# Nanobody mutations against a Hyphomicrobiales DNA-binding protein

The target is a DNA-binding protein from Hyphomicrobiales, or possibly one domain of it.

Target sequence: MSETQKLLREIEEFVRVSPMSETTFGRKAVNDGKLVPRLRAGGSVTLEKAADIRRFIAANAATVAGHSPAVSANRDAEITGGAA

Starting nanobody, numbered sequentially along the chain: QVQLVESGGGLVQAGGSLRLSCAASGFTSDDNLMAWYRQAPGKEREWVAAIDALDGETRYADSVKGRFTISRDNAKNTVYLQMNSLKPEDTAVYYCNVSIRVARGVWENYWGQGTQVTVSA

This is the structural model for those sequences.
Amino acid sequence: MSETQKLLREIEEFVRVSPMSETTFGRKAVNDGKLVPRLRAGGSVTLEKAADIRRFIAANAATVAGHSPAVSANRDAEITGGAA
Amino acid sequence: QVQLVESGGGLVQAGGSLRLSCAASGFTSDDNLMAWYRQAPGKEREWVAAIDALDGETRYADSVKGRFTISRDNAKNTVYLQMNSLKPEDTAVYYCNVSIRVARGVWENYWGQGTQVTVSA
């Protein structure tokens, strides 16, 4: 499996359980909403972009897996937001 | 200082409808993803719907497709979840989440405290 194919599999596994579409993933991770189709078509990314993609996945993995913020130490809101 | 306040939960009969609201404040980035998650007693929290603030793209879990609609009111910085054709298995605490890019390569996730939805037969 090529390095690009390994990366694509990582992205697909994350997106499968994620509230993010492939387009949203690409835009947020590397400012490229066509990232996933391009990788499927045999395109590549720079090493810097591959690192950014993996960092994005790592930063969001717990939330996407439904990990409970069972402790208030997460940045959950203490509630007093006002509606306009 | 990010705050998310959910409202609109309650008791409803199966087949009924509810509309949840999540009022968001304390951030100015328009590069965010807002989502609804739910957690039933004894189960892990799962996502149900999401909306991207930049382009309005939405996504739904298979279990709610065709029944739930997520939308955003830009003027109020508020996200809604319209829940139709409710079933007892939709009973859960519903949480609002926002994922915000705070710097290159740095994302933060914030949660509301949740609103209970109970669907009775």
């Amino acid at each position: 499996m090529s390095e690009t194919q390994k990366l694509l599999r990582e992205i697909e596994e994350f997106v499968r359980v994620s509230p993010m579409s492939e387009t949203t993933f690409g835009r947020k991770a590397v400012n490229d909403g066509k990232l996933v189709p391009r990788l499927r078509a045999g395109g590549s990314v720079t090493l810097e972009k591959a690192a950014d993609i993996r960092r994005f996945i790592a930063a969001n993995a717990a939330t996407v897996a439904g990990h409970s913020p069972a402790v208030s130490a997460n940045r959950d809101a203490e509630i007093t937001g006002g509606a306009a | 200082q990010v705050q998310l306040v959910e409202s609109g939960g309650g008791l409803v009969q199966a087949g009924g409808s509810l509309r949840l609201s999540c009022a968001a404040s304390g951030f100015t980035s328009d590069d965010n993803l807002m989502a609804w998650y739910r957690q039933a007693p004894g189960k892990e929290r799962e996502w149900v719907a999401a909306i991207d603030a930049l382009d309005g793209e939405t996504r739904y879990a298979d279990s709610v497709k065709g029944r739930f609609t997520i939308s955003r009111d830009n003027a109020k910085n508020t996200v809604y979840l319209q829940m139709n054709s409710l079933k007892p298995e939709d009973t859960a605490v519903y949480y609002c989440n926002v994922s915000i890019r705070v710097a290159r390569g740095v994302w933060e996730n914030y949660w509301g405290q949740g609103t209970q939805v109970t669907v009775s037969a």

Every structure and outcome here is a computed prediction, with no measurement behind it.

## Trial 1: Asn109Val

Q: The starting design is the incumbent, the design to beat. Its CDR3 Asn109 hydrogen-bonds to target Asn60 and rests against Thr63. Is Asn109Val predicted to bind more tightly or more loosely?

A: Neither; it does about as well, so the incumbent stays. Valine keeps no lasting contact, suggesting that these interactions are dispensable.

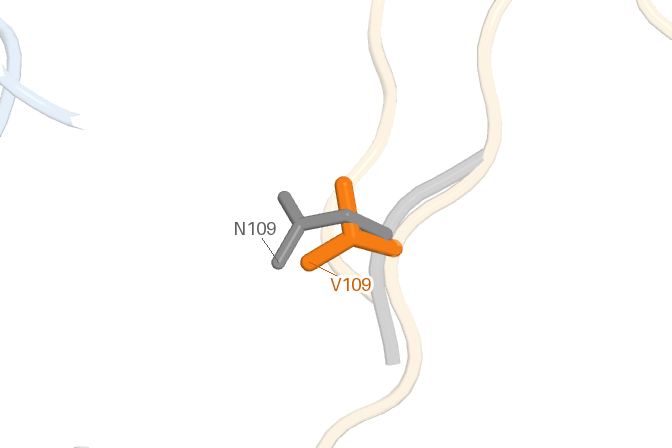
Asn109Val, with the old binder overlaid on the new pose, old side chain gray and new orange; target residues, blue in close-ups, are too distant to appear. Each close-up shows one of several predicted models, with close polar atoms joined by dashes; a bond that most other predictions lack is treated as absent in the text.

## Trial 2: Ala50Tyr + Asn97Tyr

Q: CDR2 Ala50 lies against target Pro19, and CDR3 Asn97 grazes target Thr63. Any binding penalty from two tyrosines?

A: Yes, a predicted penalty, and both are dropped. No reliable pose emerges, though either ring might crowd the interface.

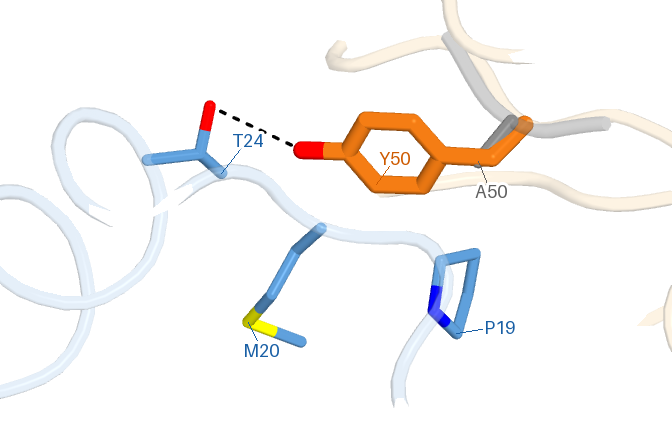
Ala50Tyr beside target Pro19, Met20 and Thr24.

## Trial 3: Leu54Asp + Glu57Ser

Q: In CDR2, Leu54 leans on target Arg27, while Glu57 hydrogen-bonds to target Ser21 and Thr24. Any binding benefit from this pair?

A: No predicted benefit or harm, and neither is kept. Asp54 still touches Arg27 and adds a salt bridge to target Lys28, while the shorter Ser57 reaches only Thr24. Gain and loss may cancel.

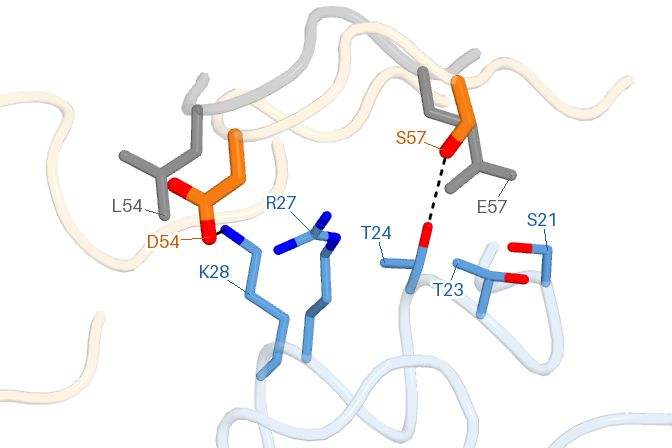
Leu54Asp + Glu57Ser near target Ser21, Thr23, Thr24, Arg27 and Lys28.

## Trial 4: Leu33Ile + Asn97Ser

Q: CDR1 Leu33 contacts target Pro19, and binder Asn97 skims target Thr63. Do these mutations tighten or loosen predicted binding?

A: They loosen it and are discarded. The pose is uncertain, so contacts cannot show which is responsible.

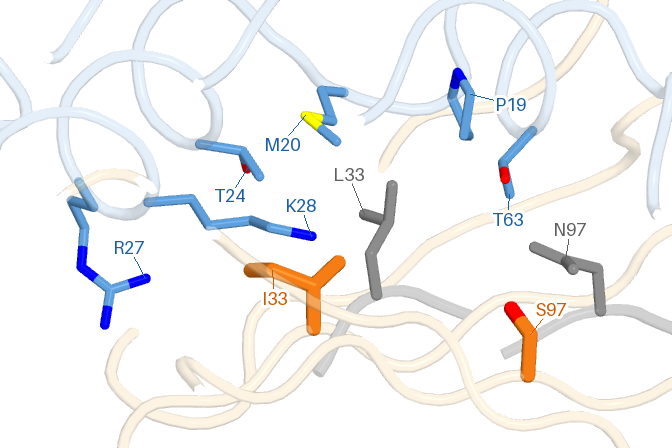
Leu33Ile + Asn97Ser with target Pro19, Met20, Thr24, Arg27, Lys28 and Thr63.

## Trial 5: Asp31Asn + Asp52Ser

Q: CDR1 Asp31 forms a salt bridge with target Lys28. CDR2 Asp52 forms one with target Arg27 and hydrogen-bonds to Thr24. Any penalty from these mutations?

A: Yes, predicted binding weakens, and the incumbent stands. There is no dependable pose, but removing both negative charges opposite a basic patch may be the cause.

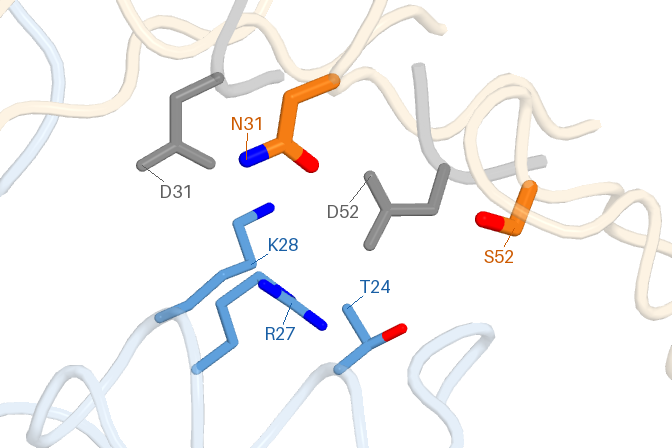
Asp31Asn + Asp52Ser facing target Thr24, Arg27 and Lys28.

## Trial 6: Tyr110Asp

Q: CDR3 Tyr110 has no persistent contact with the target. Any benefit from aspartate?

A: Neither benefit nor harm is predicted, so tyrosine stays. Asp110 is also out of contact, which probably explains the tie despite small changes elsewhere.

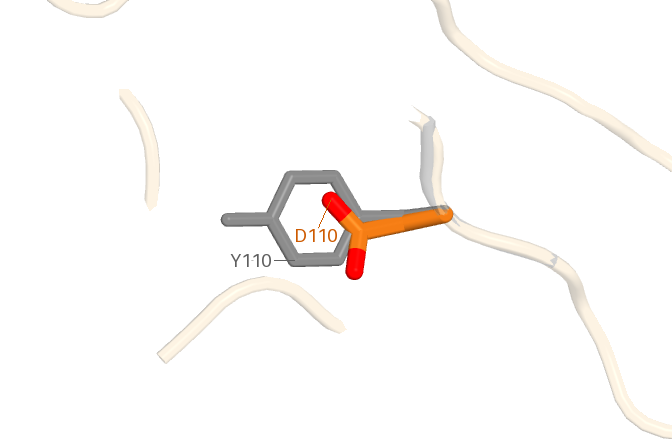
Tyr110Asp, with the old binder overlaid on the new pose and no target residue near enough to draw.

## Trial 7: Arg101Thr + Arg104Lys

Q: In CDR3, Arg101 brushes target Asn31, and Arg104 makes no stable contact. Does this variant bind more tightly or more loosely?

A: More tightly, by prediction, and it becomes the incumbent. Thr101 hydrogen-bonds to target Lys28, while Lys104 stays clear. The binder shifts, bringing its Ser99 backbone to Lys28, Leu33 to target Thr24 and Trp107 to target Ala59. Removing a positive charge near Lys28 may help, though neither mutation is tested alone.

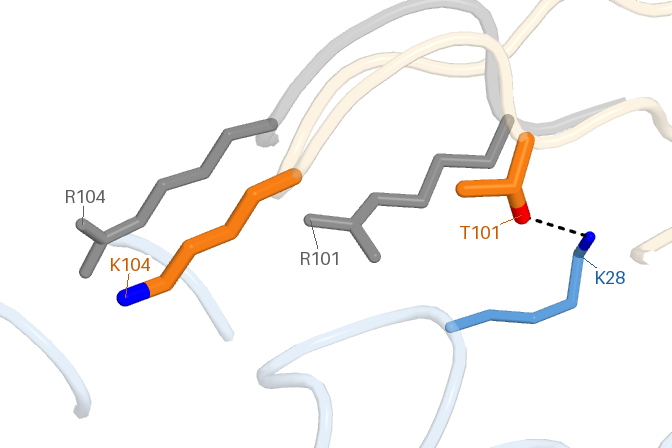
Arg101Thr + Arg104Lys with target Lys28, the old binder overlaid on the new pose.

## Trial 8: Leu33Pro

Q: Binder Leu33 now touches target Pro19, Met20 and Thr24. Any penalty from proline?

A: Yes, a large predicted penalty, so leucine stays. No trustworthy pose results. Proline lacks leucine's reach and a backbone NH, so it may both weaken packing and distort the binder.

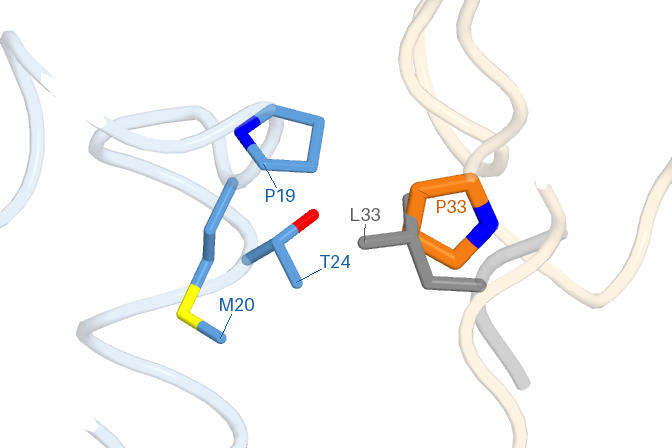
Leu33Pro beside target Pro19, Met20 and Thr24.

## Trial 9: Asp52Tyr + Ser99Asn

Q: Binder Asp52 bonds with target Thr24 and Arg27, and the backbone of CDR3 Ser99 hydrogen-bonds to target Lys28. Any benefit from this pair?

A: Yes, a predicted benefit, and both carry forward. Tyr52 lies across Thr24, Arg27 and Lys28. Asn99 keeps the backbone bond and adds hydrogen bonds to Lys28 and target Asn60. In the shifted pose, binder Asp31 also engages Lys28. A ring against the long arginine and lysine stems may make up for the lost salt bridge, but the credit belongs to the pair.

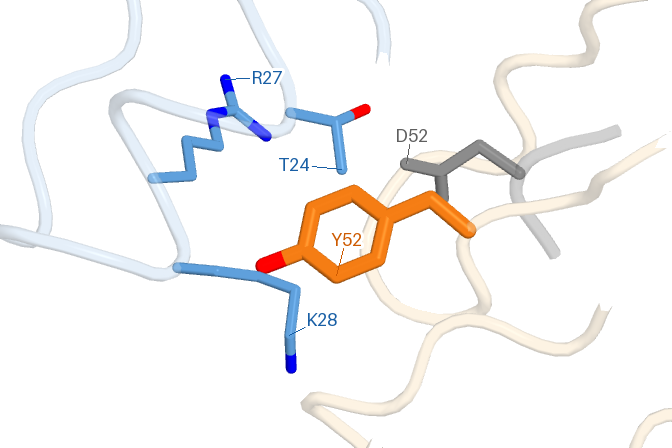
Asp52Tyr against target Thr24, Arg27 and Lys28.

## Trial 10: Gly105Gln

Q: CDR3 Gly105 only just reaches target Arg55. Does glutamine make binding tighter or looser?

A: Tighter, in the prediction, and it joins the incumbent. As the pose shifts, Gln105 hydrogen-bonds to target Arg55 and the Ala29 backbone, and rests against target Asp52. Its long side chain probably bridges a gap, with an amide that both donates and accepts hydrogen bonds.

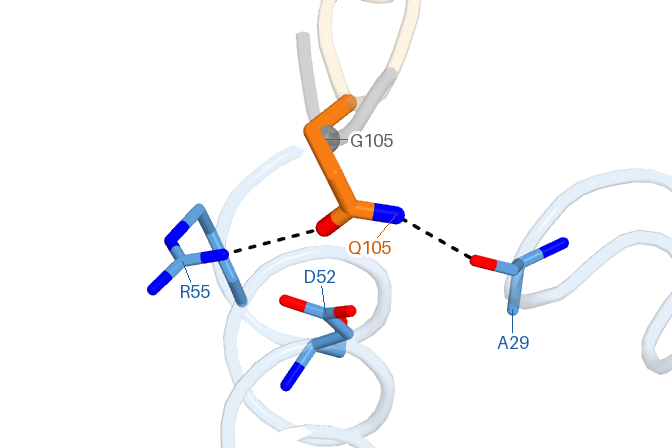
Gly105Gln among target Ala29, Asp52 and Arg55.

## Trial 11: Asn97Ile

Q: Binder Asn97 makes glancing contact with target Thr63. Any penalty from isoleucine?

A: None is predicted, and no bonus either, so asparagine remains. Ile97 finds no regular partner, and binder Asn99 and Gln105 lose backbone hydrogen bonds without evident cost. Position 97 seems peripheral to the interface.

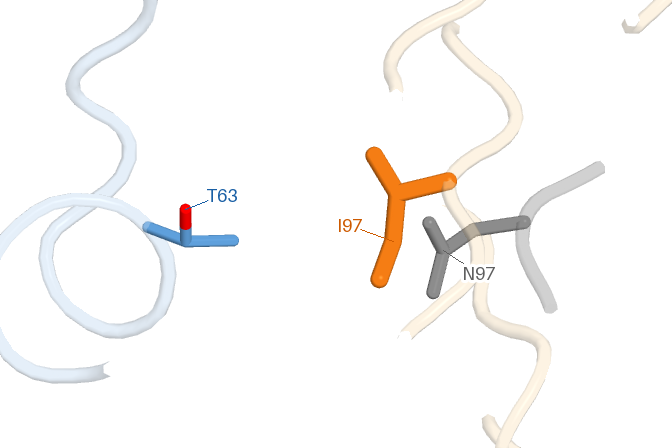
Asn97Ile near target Thr63.

## Trial 12: Tyr52Gly + Thr101Ile

Q: Binder Tyr52 covers target Thr24, Arg27 and Lys28, and binder Thr101 hydrogen-bonds to Lys28. Any benefit from these mutations?

A: None. They are a large predicted liability and are rejected. Gly52 loses contact, Ile101 touches Lys28 without hydrogen bonding, and binder Asp31 switches from Lys28 to Arg27. Together, these changes probably loosen the hold on that helix.

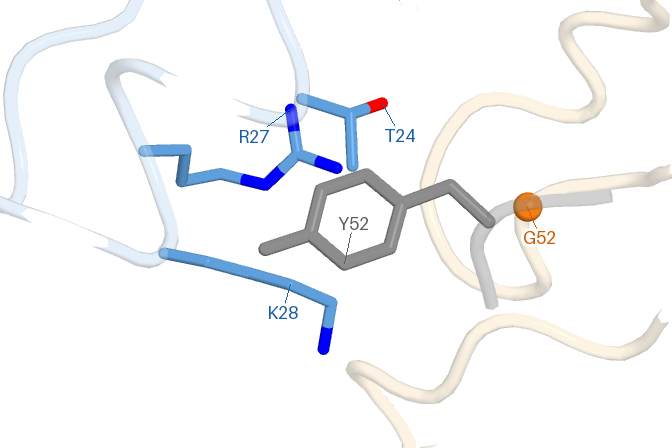
Tyr52Gly opposite target Thr24, Arg27 and Lys28.

## Trial 13: Leu33Tyr + Arg59Asp

Q: Binder Leu33 meets target Pro19 and Met20. CDR2 Arg59 hydrogen-bonds to the target backbone at Val15, Ser18 and Met20, and lies along Met20 and Ser21. Is this variant tighter or looser?

A: Far looser, by prediction, and it is set aside. Without a credible pose the cause is uncertain. Aspartate may repel backbone carbonyls, or tyrosine's hydroxyl may fit poorly.

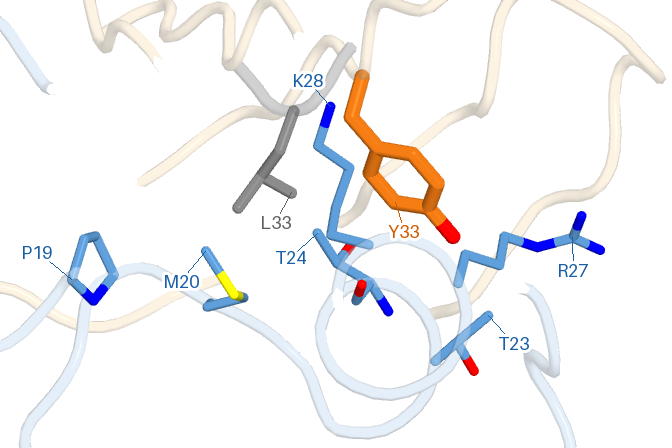
Leu33Tyr with target Pro19, Met20, Thr23, Thr24, Arg27 and Lys28.

## Trial 14: Arg59Ser + Thr101Ser

Q: Binder Arg59 grips the target backbone at Val15, Ser18 and Met20, and binder Thr101 bonds to target Lys28. Any penalty from two serines?

A: Yes, a large predicted one, and neither is kept. Ser59 bonds to the target's Pro19 backbone instead, and Ser101 scarcely reaches Lys28. The pose moves, pulling binder Leu33 off Pro19 and Glu57 off target Thr24. Weakening two anchors together may be the problem.

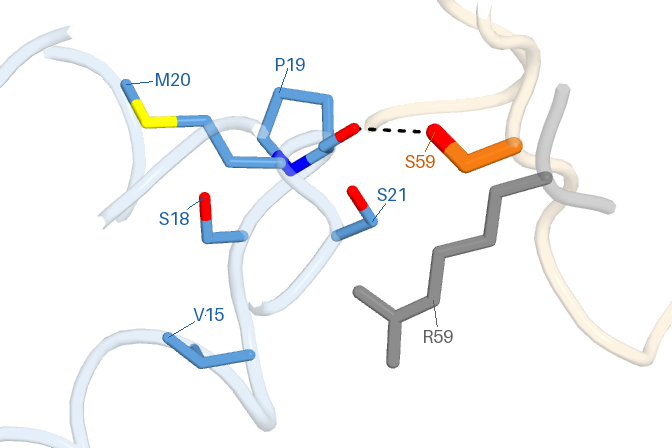
Arg59Ser near target Val15, Ser18, Pro19, Met20 and Ser21.

## Trial 15: Leu33Phe + Arg59Asn

Q: Binder Leu33 sits against target Pro19 and Met20, and binder Arg59 bonds to the neighbouring target backbone. Any benefit from this pair?

A: Yes, a predicted benefit, making this the incumbent. Phe33 spans Pro19, Met20 and target Thr24, while Asn59 hydrogen-bonds to the Pro19 backbone. Ser59 makes that bond too, so it alone is unlikely to explain the gain. Broader nonpolar packing may contribute, though the mutations are not separated.

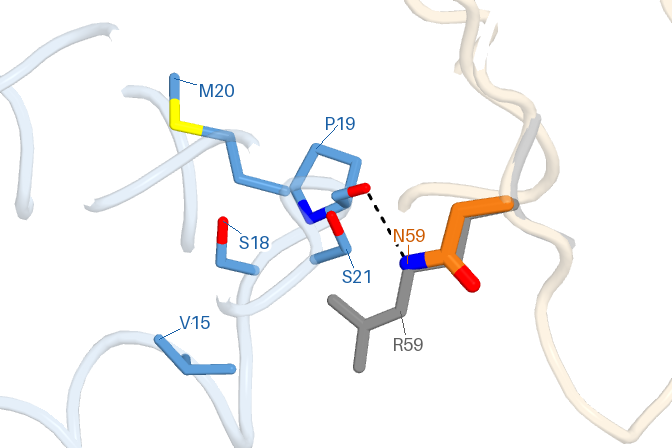
Arg59Asn near target Val15, Ser18, Pro19, Met20 and Ser21.

## Trial 16: Phe33Ile + Tyr110Ile

Q: Binder Phe33 covers target Pro19, Met20 and Thr24, while binder Tyr110 stays clear. Do two isoleucines tighten or loosen binding?

A: Predicted binding is far looser, so the incumbent holds. Ile33 touches target Met20, Thr24 and Lys28 but loses Pro19, and binder Glu57 releases Thr24. Ile110 remains out of contact, making position 33 the likelier cause, though this is unproven.

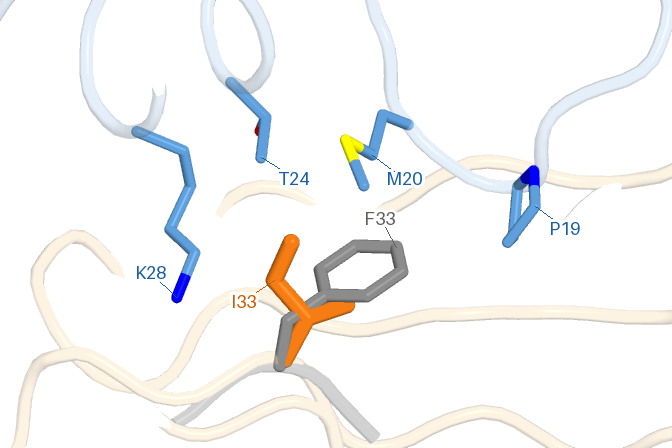
Phe33Ile beside target Pro19, Met20, Thr24 and Lys28.

## The resulting design

The overall best comes from trial 15 and carries Leu33Phe + Asp52Tyr + Arg59Asn + Ser99Asn + Arg101Thr + Arg104Lys + Gly105Gln. It is predicted to bind far better than the start, with a confidently modelled interface.

Final sequence: QVQLVESGGGLVQAGGSLRLSCAASGFTSDDNFMAWYRQAPGKEREWVAAIYALDGETNYADSVKGRFTISRDNAKNTVYLQMNSLKPEDTAVYYCNVNITVAKQVWENYWGQGTQVTVSA

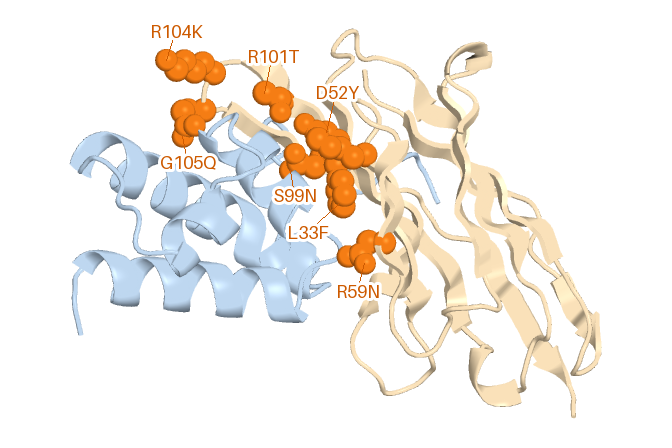
The final complex, with the target pale blue, the binder pale orange and side chains that differ from the start as orange spheres.

## What this target wants

At the target's Pro19–Met20 loop, the predictions favor nonpolar cover from binder Phe33, alongside Ala35, Tyr37 and Trp47, with Asn59 bonding to the backbone. Along the helix bearing target Thr24, Arg27 and Lys28, they favor a ring at binder position 52 and polar partners for Lys28: acidic Asp31 and neutral Asn99 and Thr101. Near target Arg55, they favor a long amide at binder position 105, with Trp107 covering target Phe56 and Ala59.

The predictions disfavor proline at binder position 33. Paired mutations also caution, less conclusively, against isoleucine or tyrosine at 33, tyrosine at 50, glycine or serine at 52, aspartate or serine at 59, and losing Thr101's hydrogen bond. Single mutations at 97, 109 and 110 make little predicted difference.